Nanobody design against a phage gp6-like head-tail connector protein

The target is the phage gp6-like head-tail connector protein from Staphylococcaceae, possibly a single domain of it.

Target sequence: MSQLSTQVQEILKANGIEITNEQLSLFELEVNSLLDAVLYHTSNDFSIYKNEEGVIIYPYAVSKFIASVIEYYERPEVKKGLKARSMGTVSYTFKDNDGYIPDYLLGILEPFKLRKKAKFHVFK

Starting nanobody, numbered sequentially along the chain: QVQLVESGGGLVRPGGSLRLSCAASGSISSFRVVGWYRQAPGKQRELVARILGGSTTEYADSVKGRFTISRDNAKNAVYLQMNSLKPEDTAVYYCNARRGVLDKEQYWGQGTQVTVSS

The two are predicted to dock like this:
Amino acid sequence: MSQLSTQVQEILKANGIEITNEQLSLFELEVNSLLDAVLYHTSNDFSIYKNEEGVIIYPYAVSKFIASVIEYYERPEVKKGLKARSMGTVSYTFKDNDGYIPDYLLGILEPFKLRKKAKFHVFK
Amino acid sequence: QVQLVESGGGLVRPGGSLRLSCAASGSISSFRVVGWYRQAPGKQRELVARILGGSTTEYADSVKGRFTISRDNAKNAVYLQMNSLKPEDTAVYYCNARRGVLDKEQYWGQGTQVTVSS
Repeated sequence: MSQLSTQVQEILKANGIEITNEQLSLFELEVNSLLDAVLYHTSNDFSIYKNEEGVIIYPYAVSKFIASVIEYYERPEVKKGLKARSMGTVSYTFKDNDGYIPDYLLGILEPFKLRKKAKFHVFK
Repeated sequence: QVQLVESGGGLVRPGGSLRLSCAASGSISSFRVVGWYRQAPGKQRELVARILGGSTTEYADSVKGRFTISRDNAKNAVYLQMNSLKPEDTAVYYCNARRGVLDKEQYWGQGTQVTVSS
């Protein structure tokens, strides 16, 4: 497993979520999918974190974000696609399972956001 | 309770194409992982293709470049486009779904036969 996948697994284990051998393939697929979301959301290829061997060692906050999103997807209300409901104590709002990520989790990535390039179409 | 029903199987000559469909009685959007498995006589059931969320896919090496999985939550369906079919693709094809990546519970269809023979 990559350093990223290993660290995500350790965070999940500390929060009571074990990844079995039968689950590893699908777990790694999800970690890689969420890493792609990190790269897209931040516009950052994380190349400044390359070690001497050319391997990117992602900051802990990236592993924490990925683990937190996986924990969010494991909530029963998220898996069932429950709509918002009125209760005296709790309201639930759900998206389909196409990878909605709550804003409070995306906030973890704020320090890593890079500006997109300015367009230079002004002088044709 | 969710039931999955496959369709689109049949007999086809080598090099032909088939499109499998999987319809759900409930909402397919509630399943984070959907996919296709197959089982040939005397062999274990094996993964063919699966999709995580809306667009992340995984394929068995034996079908890469020939098969394409897709899902359409608006049509409540999962599809497997099978091109360049080979006799080795002969099997019963099963639709599969899981609500979450780590969920132990899986839902299976009854299967549809695909036979590739001259």

All structures and outcomes here are computed predictions, not laboratory measurements.

Round 1 puts valine in place of the binder's Leu52 (CDR2) and leucine in place of Arg98 (CDR3), and the pair is predicted to enhance affinity. Val52 keeps leucine's packing against target Leu29 and Glu30, while Leu98 only grazes target Leu26, which arginine lay against. Elsewhere, binder Arg32 gains a hydrogen bond to target Ser33, binder Glu58 meets target Leu29, and binder Arg71 makes a backbone hydrogen bond with target Asn97. Smaller side chains may let the binder settle closer, though neither swap can be credited alone. Both enter the running best.

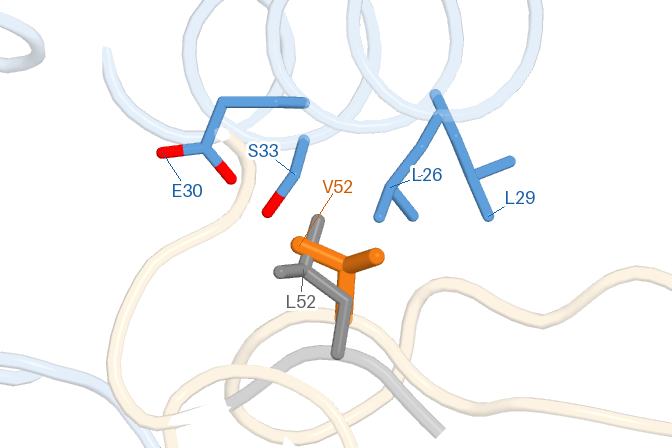
Valine (orange) in place of binder Leu52 (gray), with target Leu26, Leu29, Glu30 and Ser33 in blue. The close-ups each come from a single predicted structure, whose polar contacts are dashed; the discussion ignores those that don't recur across predictions.

In round 2, isoleucine in place of Val101 in CDR3 leaves predicted affinity about the same. Isoleucine keeps valine's contacts with target Leu26 and Glu30 and also reaches Phe27. Binder Glu58 gains a hydrogen bond to target Ser25, but binder Arg71 and Asn73 lose their backbone hydrogen bonds with target Asn97. Gains and losses may cancel, and Val101 stays.

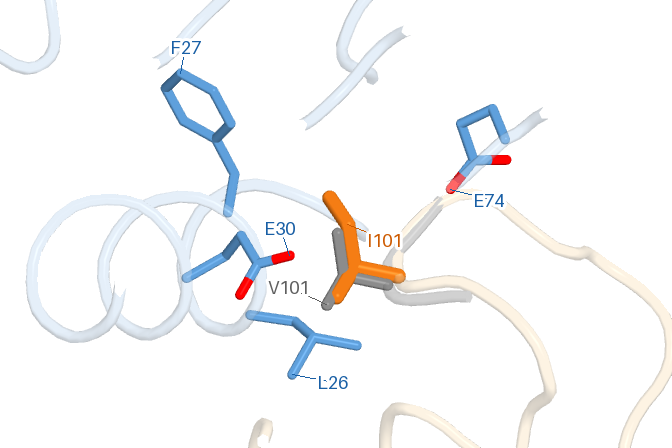
Isoleucine in place of binder Val101, beside target Leu26, Phe27, Glu30 and Glu74.

Round 3 tries isoleucine in place of Val52 and glycine in place of Ser55, both in CDR2, and modelled binding appears diminished. Ile52 touches the same target Leu29 and Glu30, while Gly55 gives up serine's faint contact with target Lys95 and Asp98. Binder Arg50 gains contact with target Leu29, but hydrogen bonds are lost from binder Arg32 and Thr56 to target Ser33, and from the Gly54 backbone to target Asp98. Added bulk or added flexibility could be unsettling the loop. Neither swap is kept.

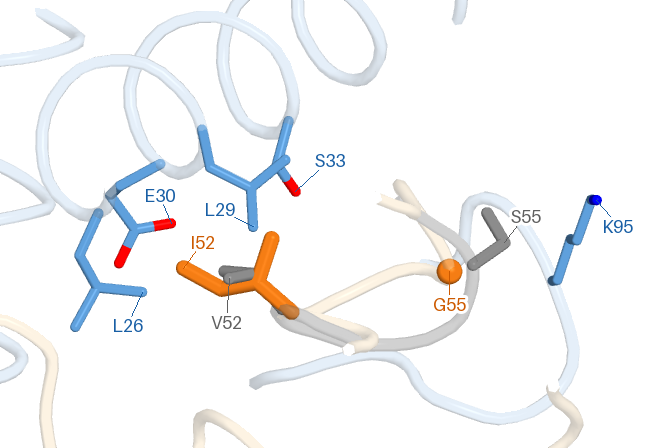
Isoleucine in place of binder Val52 and glycine in place of Ser55, with target Leu29, Glu30, Ser33 and Lys95.

With leucine in place of Val33 (CDR1) and glutamine in place of Gly53 (CDR2) in round 4, the binder's predicted hold loosens sharply. Val33 had rested on target Leu26, and Gly53 had brushed target Asn97 and Asp98. The variant cannot be placed reliably on the target, so its contacts are unknown. Both swaps add bulk, and crowding at either site is plausible. Both are dropped.

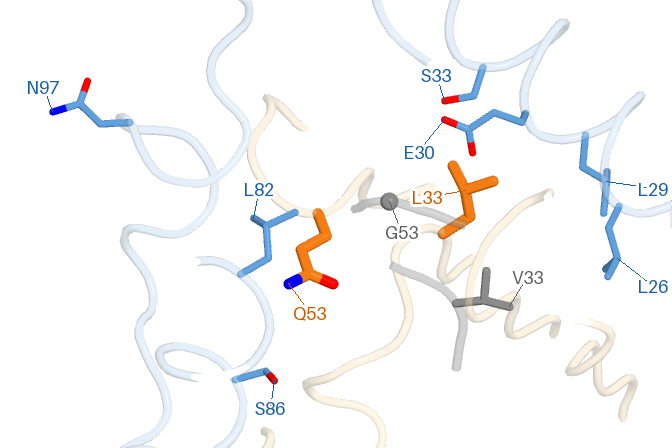
Leucine in place of binder Val33 and glutamine in place of Gly53, with target residues including Leu26, Glu30 and Asn97.

Round 5 combines isoleucine in place of Val52, valine in place of Thr56 and isoleucine in place of Val101, a set predicted to reduce affinity greatly. The isoleucines add contacts, Ile52 with target Leu26 and Ile101 with Phe27. Val56 still lies against target Leu29 and Ser33 but lacks the hydroxyl that bonded to Ser33. The binder shifts, losing backbone hydrogen bonds with target Asn97 and Asp98. Since Ile101 alone is neutral, the CDR2 swaps are the likelier cause. The running best stands.

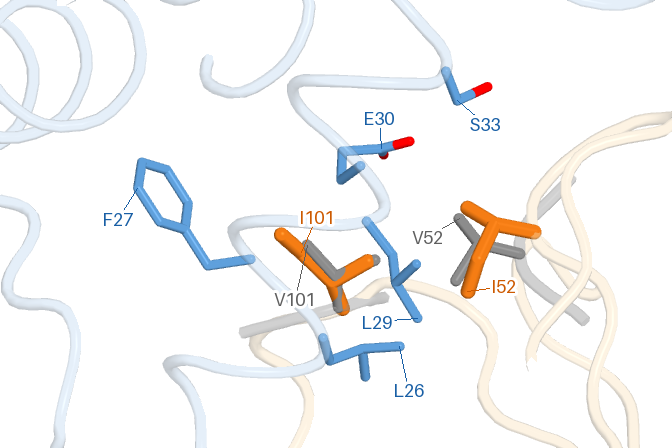
Isoleucine in place of both binder Val52 and Val101, near target Leu26, Phe27, Leu29 and Glu30.

In round 6, phenylalanine in place of Arg32 in CDR1 greatly decreases the binder's computed affinity. Arginine forms a salt bridge with target Glu30, hydrogen bonds to Ser33 and lies against Tyr73. With phenylalanine, no dependable bound arrangement emerges. A ring might suit the tyrosine, but it supplies neither charge nor hydrogen bond donors, which probably accounts for the loss. Arg32 stays.

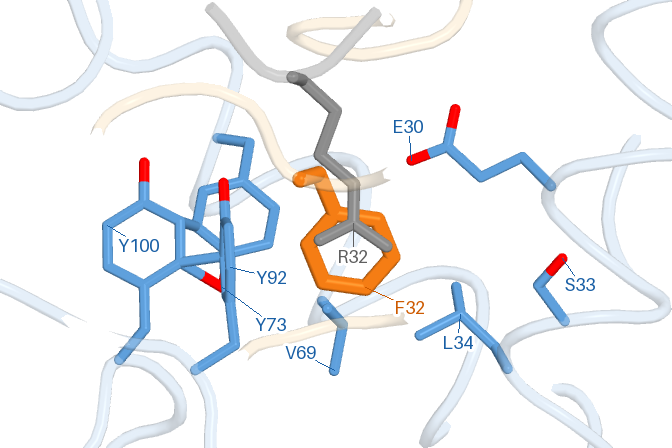
Phenylalanine in place of binder Arg32, among target Glu30, Ser33, Tyr73 and Tyr92.

Round 7 puts glutamine in place of Thr56 in CDR2, and predicted binding appears enhanced. Threonine touched target Leu29 and Ser33 and hydrogen bonded to the serine. Glutamine keeps that packing, extends it to Asn32, and bonds to Asp36 instead. Its length and amide tip seem to suit this polar stretch of helix. Binder Glu58 also gains a hydrogen bond to target Ser25, and binder Arg99 one to the backbone of target Lys79. Gln56 joins the running best.

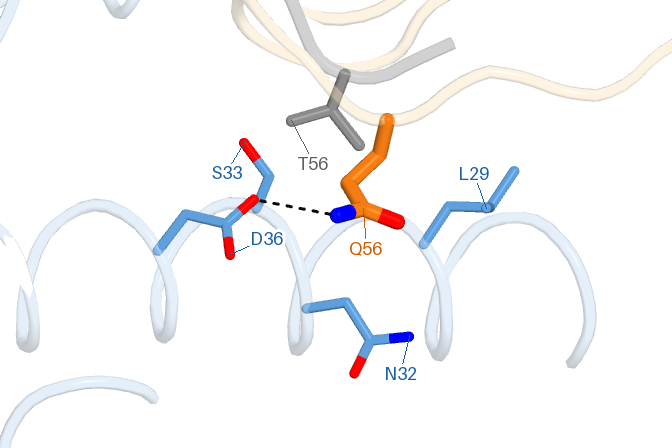
Glutamine in place of binder Thr56, alongside target Leu29, Asn32, Ser33 and Asp36.

With valine in place of Arg32 in round 8, the modelled hold loosens greatly. The salt bridge to target Glu30 and the contact with Tyr73 vanish, and valine meets target Tyr92 instead. The binder moves, and its Arg71 and Asn73 let go of target Asn97. A small and a large hydrophobic residue both fare badly here, suggesting that arginine's long, charged side chain anchors the binder. The swap is discarded.

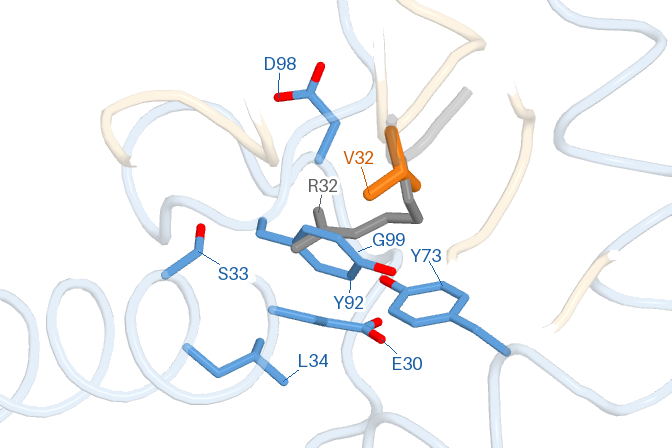
Valine in place of binder Arg32, with target Glu30, Tyr73, Tyr92 and Asp98.

Round 9 returns to isoleucine in place of Val101, now alongside Gln56, and the prediction is affinity-neutral. Isoleucine keeps target Glu30 but trades Leu26 for Phe27, and binder Arg32 adds packing against target Glu30. The site seems to accept either branched hydrophobic residue without rewarding the extra carbon. Val101 remains.

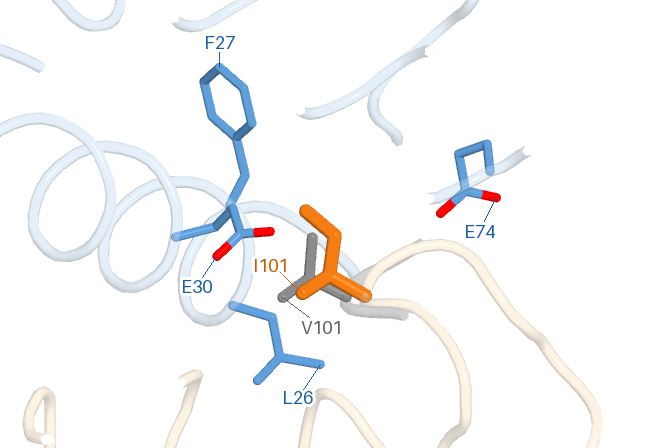
Isoleucine in place of binder Val101, shown with target Leu26, Phe27, Glu30 and Glu74.

In round 10, valine in place of Gln56 together with isoleucine in place of Val101 decreases predicted affinity. Val56 still touches target Leu29, Asn32 and Ser33 but cannot hydrogen bond to Asp36. Ile101 again trades target Leu26 for Phe27. Because that swap alone is neutral on this same design, the loss points to position 56 and its missing amide. Neither is carried forward.

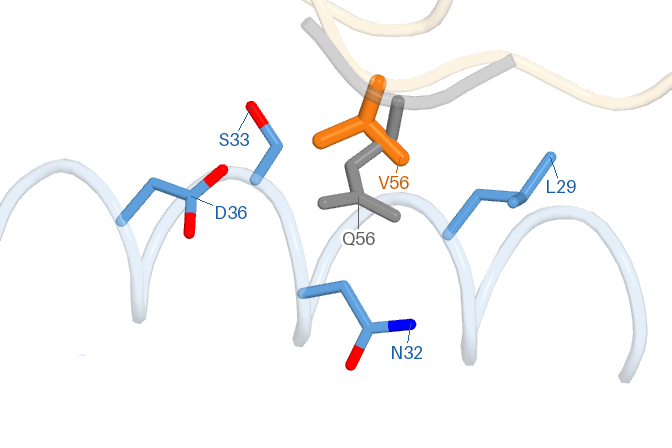
Valine in place of binder Gln56, facing target Leu29, Asn32, Ser33 and Asp36.

Round 11 tests proline in place of Leu98 in CDR3, and computed binding appears greatly diminished. Leucine only skims target Leu26, and proline has no lasting contact with the target. Binder Asp103 also leaves the like-charged target Glu74, which should if anything help, so the contacts do not explain the drop. Proline may distort the backbone at the base of CDR3. Leu98 is retained.

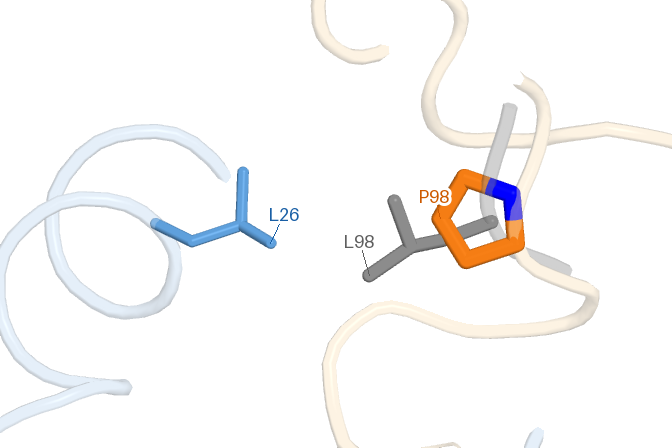
Proline in place of binder Leu98, near target Leu26.

With asparagine in place of both Arg50 and Ser55 (CDR2) and serine in place of Gly100 (CDR3) in round 12, the predicted hold tightens. Asn50 lies against target Leu26 as arginine did, while Asn55 loses serine's hydrogen bond to target Asp36 and only grazes it. Where glycine hardly reached target Glu74, Ser100 hydrogen bonds to it and fits against Tyr73 and Lys79. Binder Leu102 gains a backbone hydrogen bond with target Glu74, and binder Asp103 moves away from that like charge. The clearest new contacts are in CDR3, but no swap is tested alone. All three enter the running best.

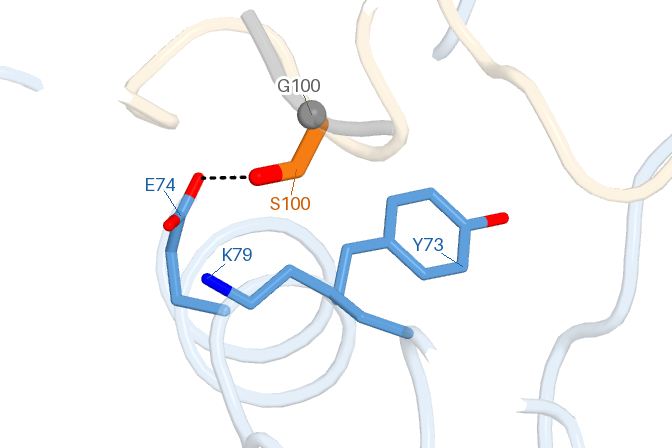
Serine in place of binder Gly100, against target Tyr73, Glu74 and Lys79.

Round 13 pairs glutamine in place of Asn50 with asparagine in place of Leu102 in CDR3, and is predicted to be strongly affinity-reducing. Gln50 keeps the contact with target Leu26. Asn102 hydrogen bonds to target Gln23 and keeps the contacts with Glu74, but loses leucine's packing on Ile19 and Gln23. Binder Glu58 also leaves target Leu29, and binder Ser100 leaves target Lys79. A polar amide is probably a poor partner for Ile19, though Gln50 may share the blame. Both swaps are set aside.

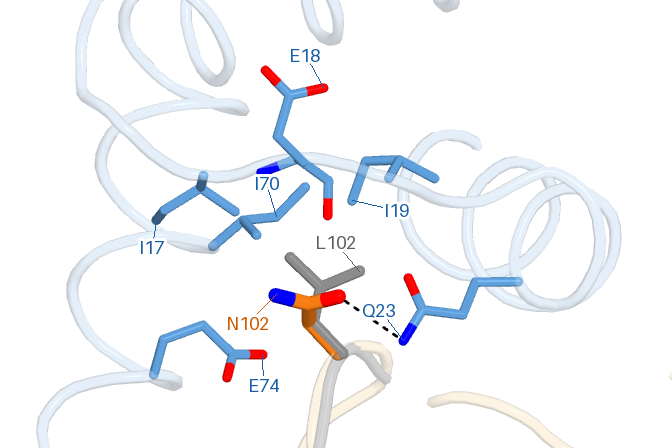
Asparagine in place of binder Leu102, with target Ile17, Ile19, Gln23 and Glu74.

In round 14, isoleucine in place of Gln56 and asparagine in place of Thr57, both in CDR2, decrease modelled affinity. Ile56 preserves the packing on target Leu29, Asn32 and Ser33 without the hydrogen bond to Asp36. Asn57 loses threonine's light touch on target Leu29. Either loss could contribute, and the running best is unchanged.

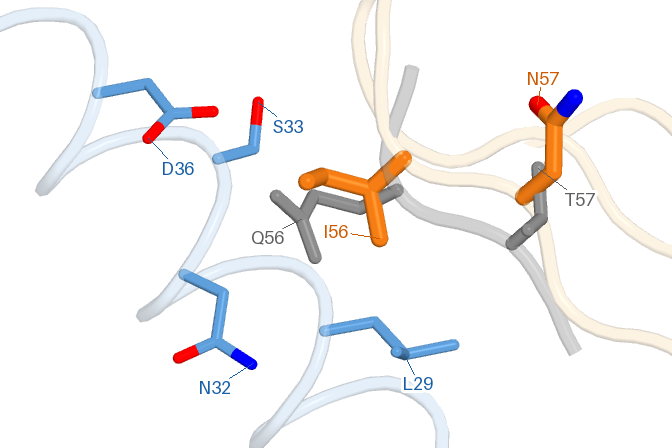
Isoleucine in place of binder Gln56 and asparagine in place of Thr57, by target Leu29, Asn32, Ser33 and Asp36.

Round 15 tries isoleucine in place of Gln56 alone, and predicted binding again appears diminished. The same packing survives and the bond to target Asp36 goes, while binder Asn73 gains a hydrogen bond to target Asn97. This swap is therefore enough to lower the prediction, which suggests that packing cannot replace glutamine's polar tip. Gln56 stays.

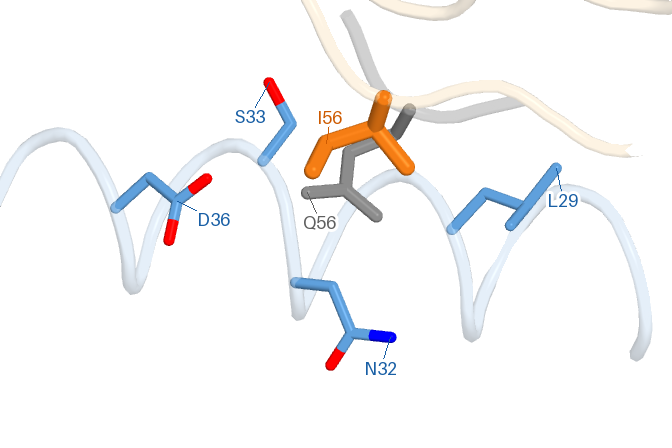
Isoleucine in place of binder Gln56, next to target Leu29, Asn32, Ser33 and Asp36.

The best design overall comes from round 12 and carries Asn50, Val52, Asn55, Gln56, Leu98 and Ser100. It is predicted to bind far better than the starting nanobody, with a confidently modelled interface.

Final sequence: QVQLVESGGGLVRPGGSLRLSCAASGSISSFRVVGWYRQAPGKQRELVANIVGGNQTEYADSVKGRFTISRDNAKNAVYLQMNSLKPEDTAVYYCNALRSVLDKEQYWGQGTQVTVSS

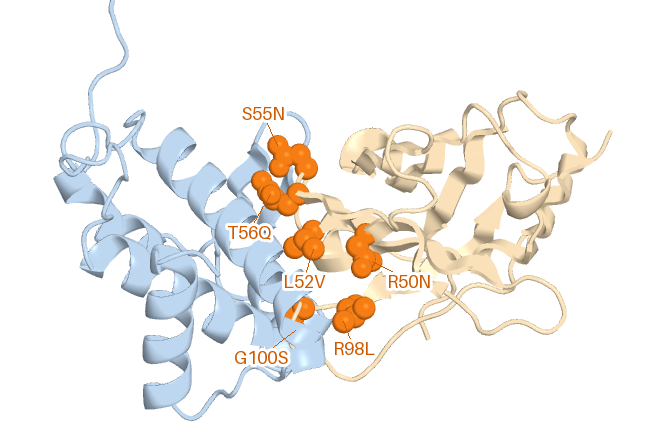
The final complex, with the target in pale blue, the binder in pale orange and side chains that differ from the start as orange spheres.

Against this target, the predictions favor compact side chains over the helix bearing Leu26, Leu29 and Glu30, with well-placed polar groups around them. Binder Val33, Asn50, Val52 and Val101 cover that surface, and isoleucine serves equally at 101. The best-supported polar choices are arginine at 32, pairing with target Glu30, and glutamine at 56, reaching target Asp36. Binder Glu58 adds a hydrogen bond to target Ser25.

In CDR3, the favored design has a small hydrogen bond donor at 100 for target Glu74, hydrophobic Leu102 against target Ile19, and Arg99 and Asp103 engaging the backbone and charge of target Lys79, respectively. The predictions argue against hydrophobic replacements at 32 or 56 and proline at 98. They also disfavor extra bulk at 33, 52 or 53, glycine at 55 and a polar residue at 102, although those swaps are seen only in combination with others.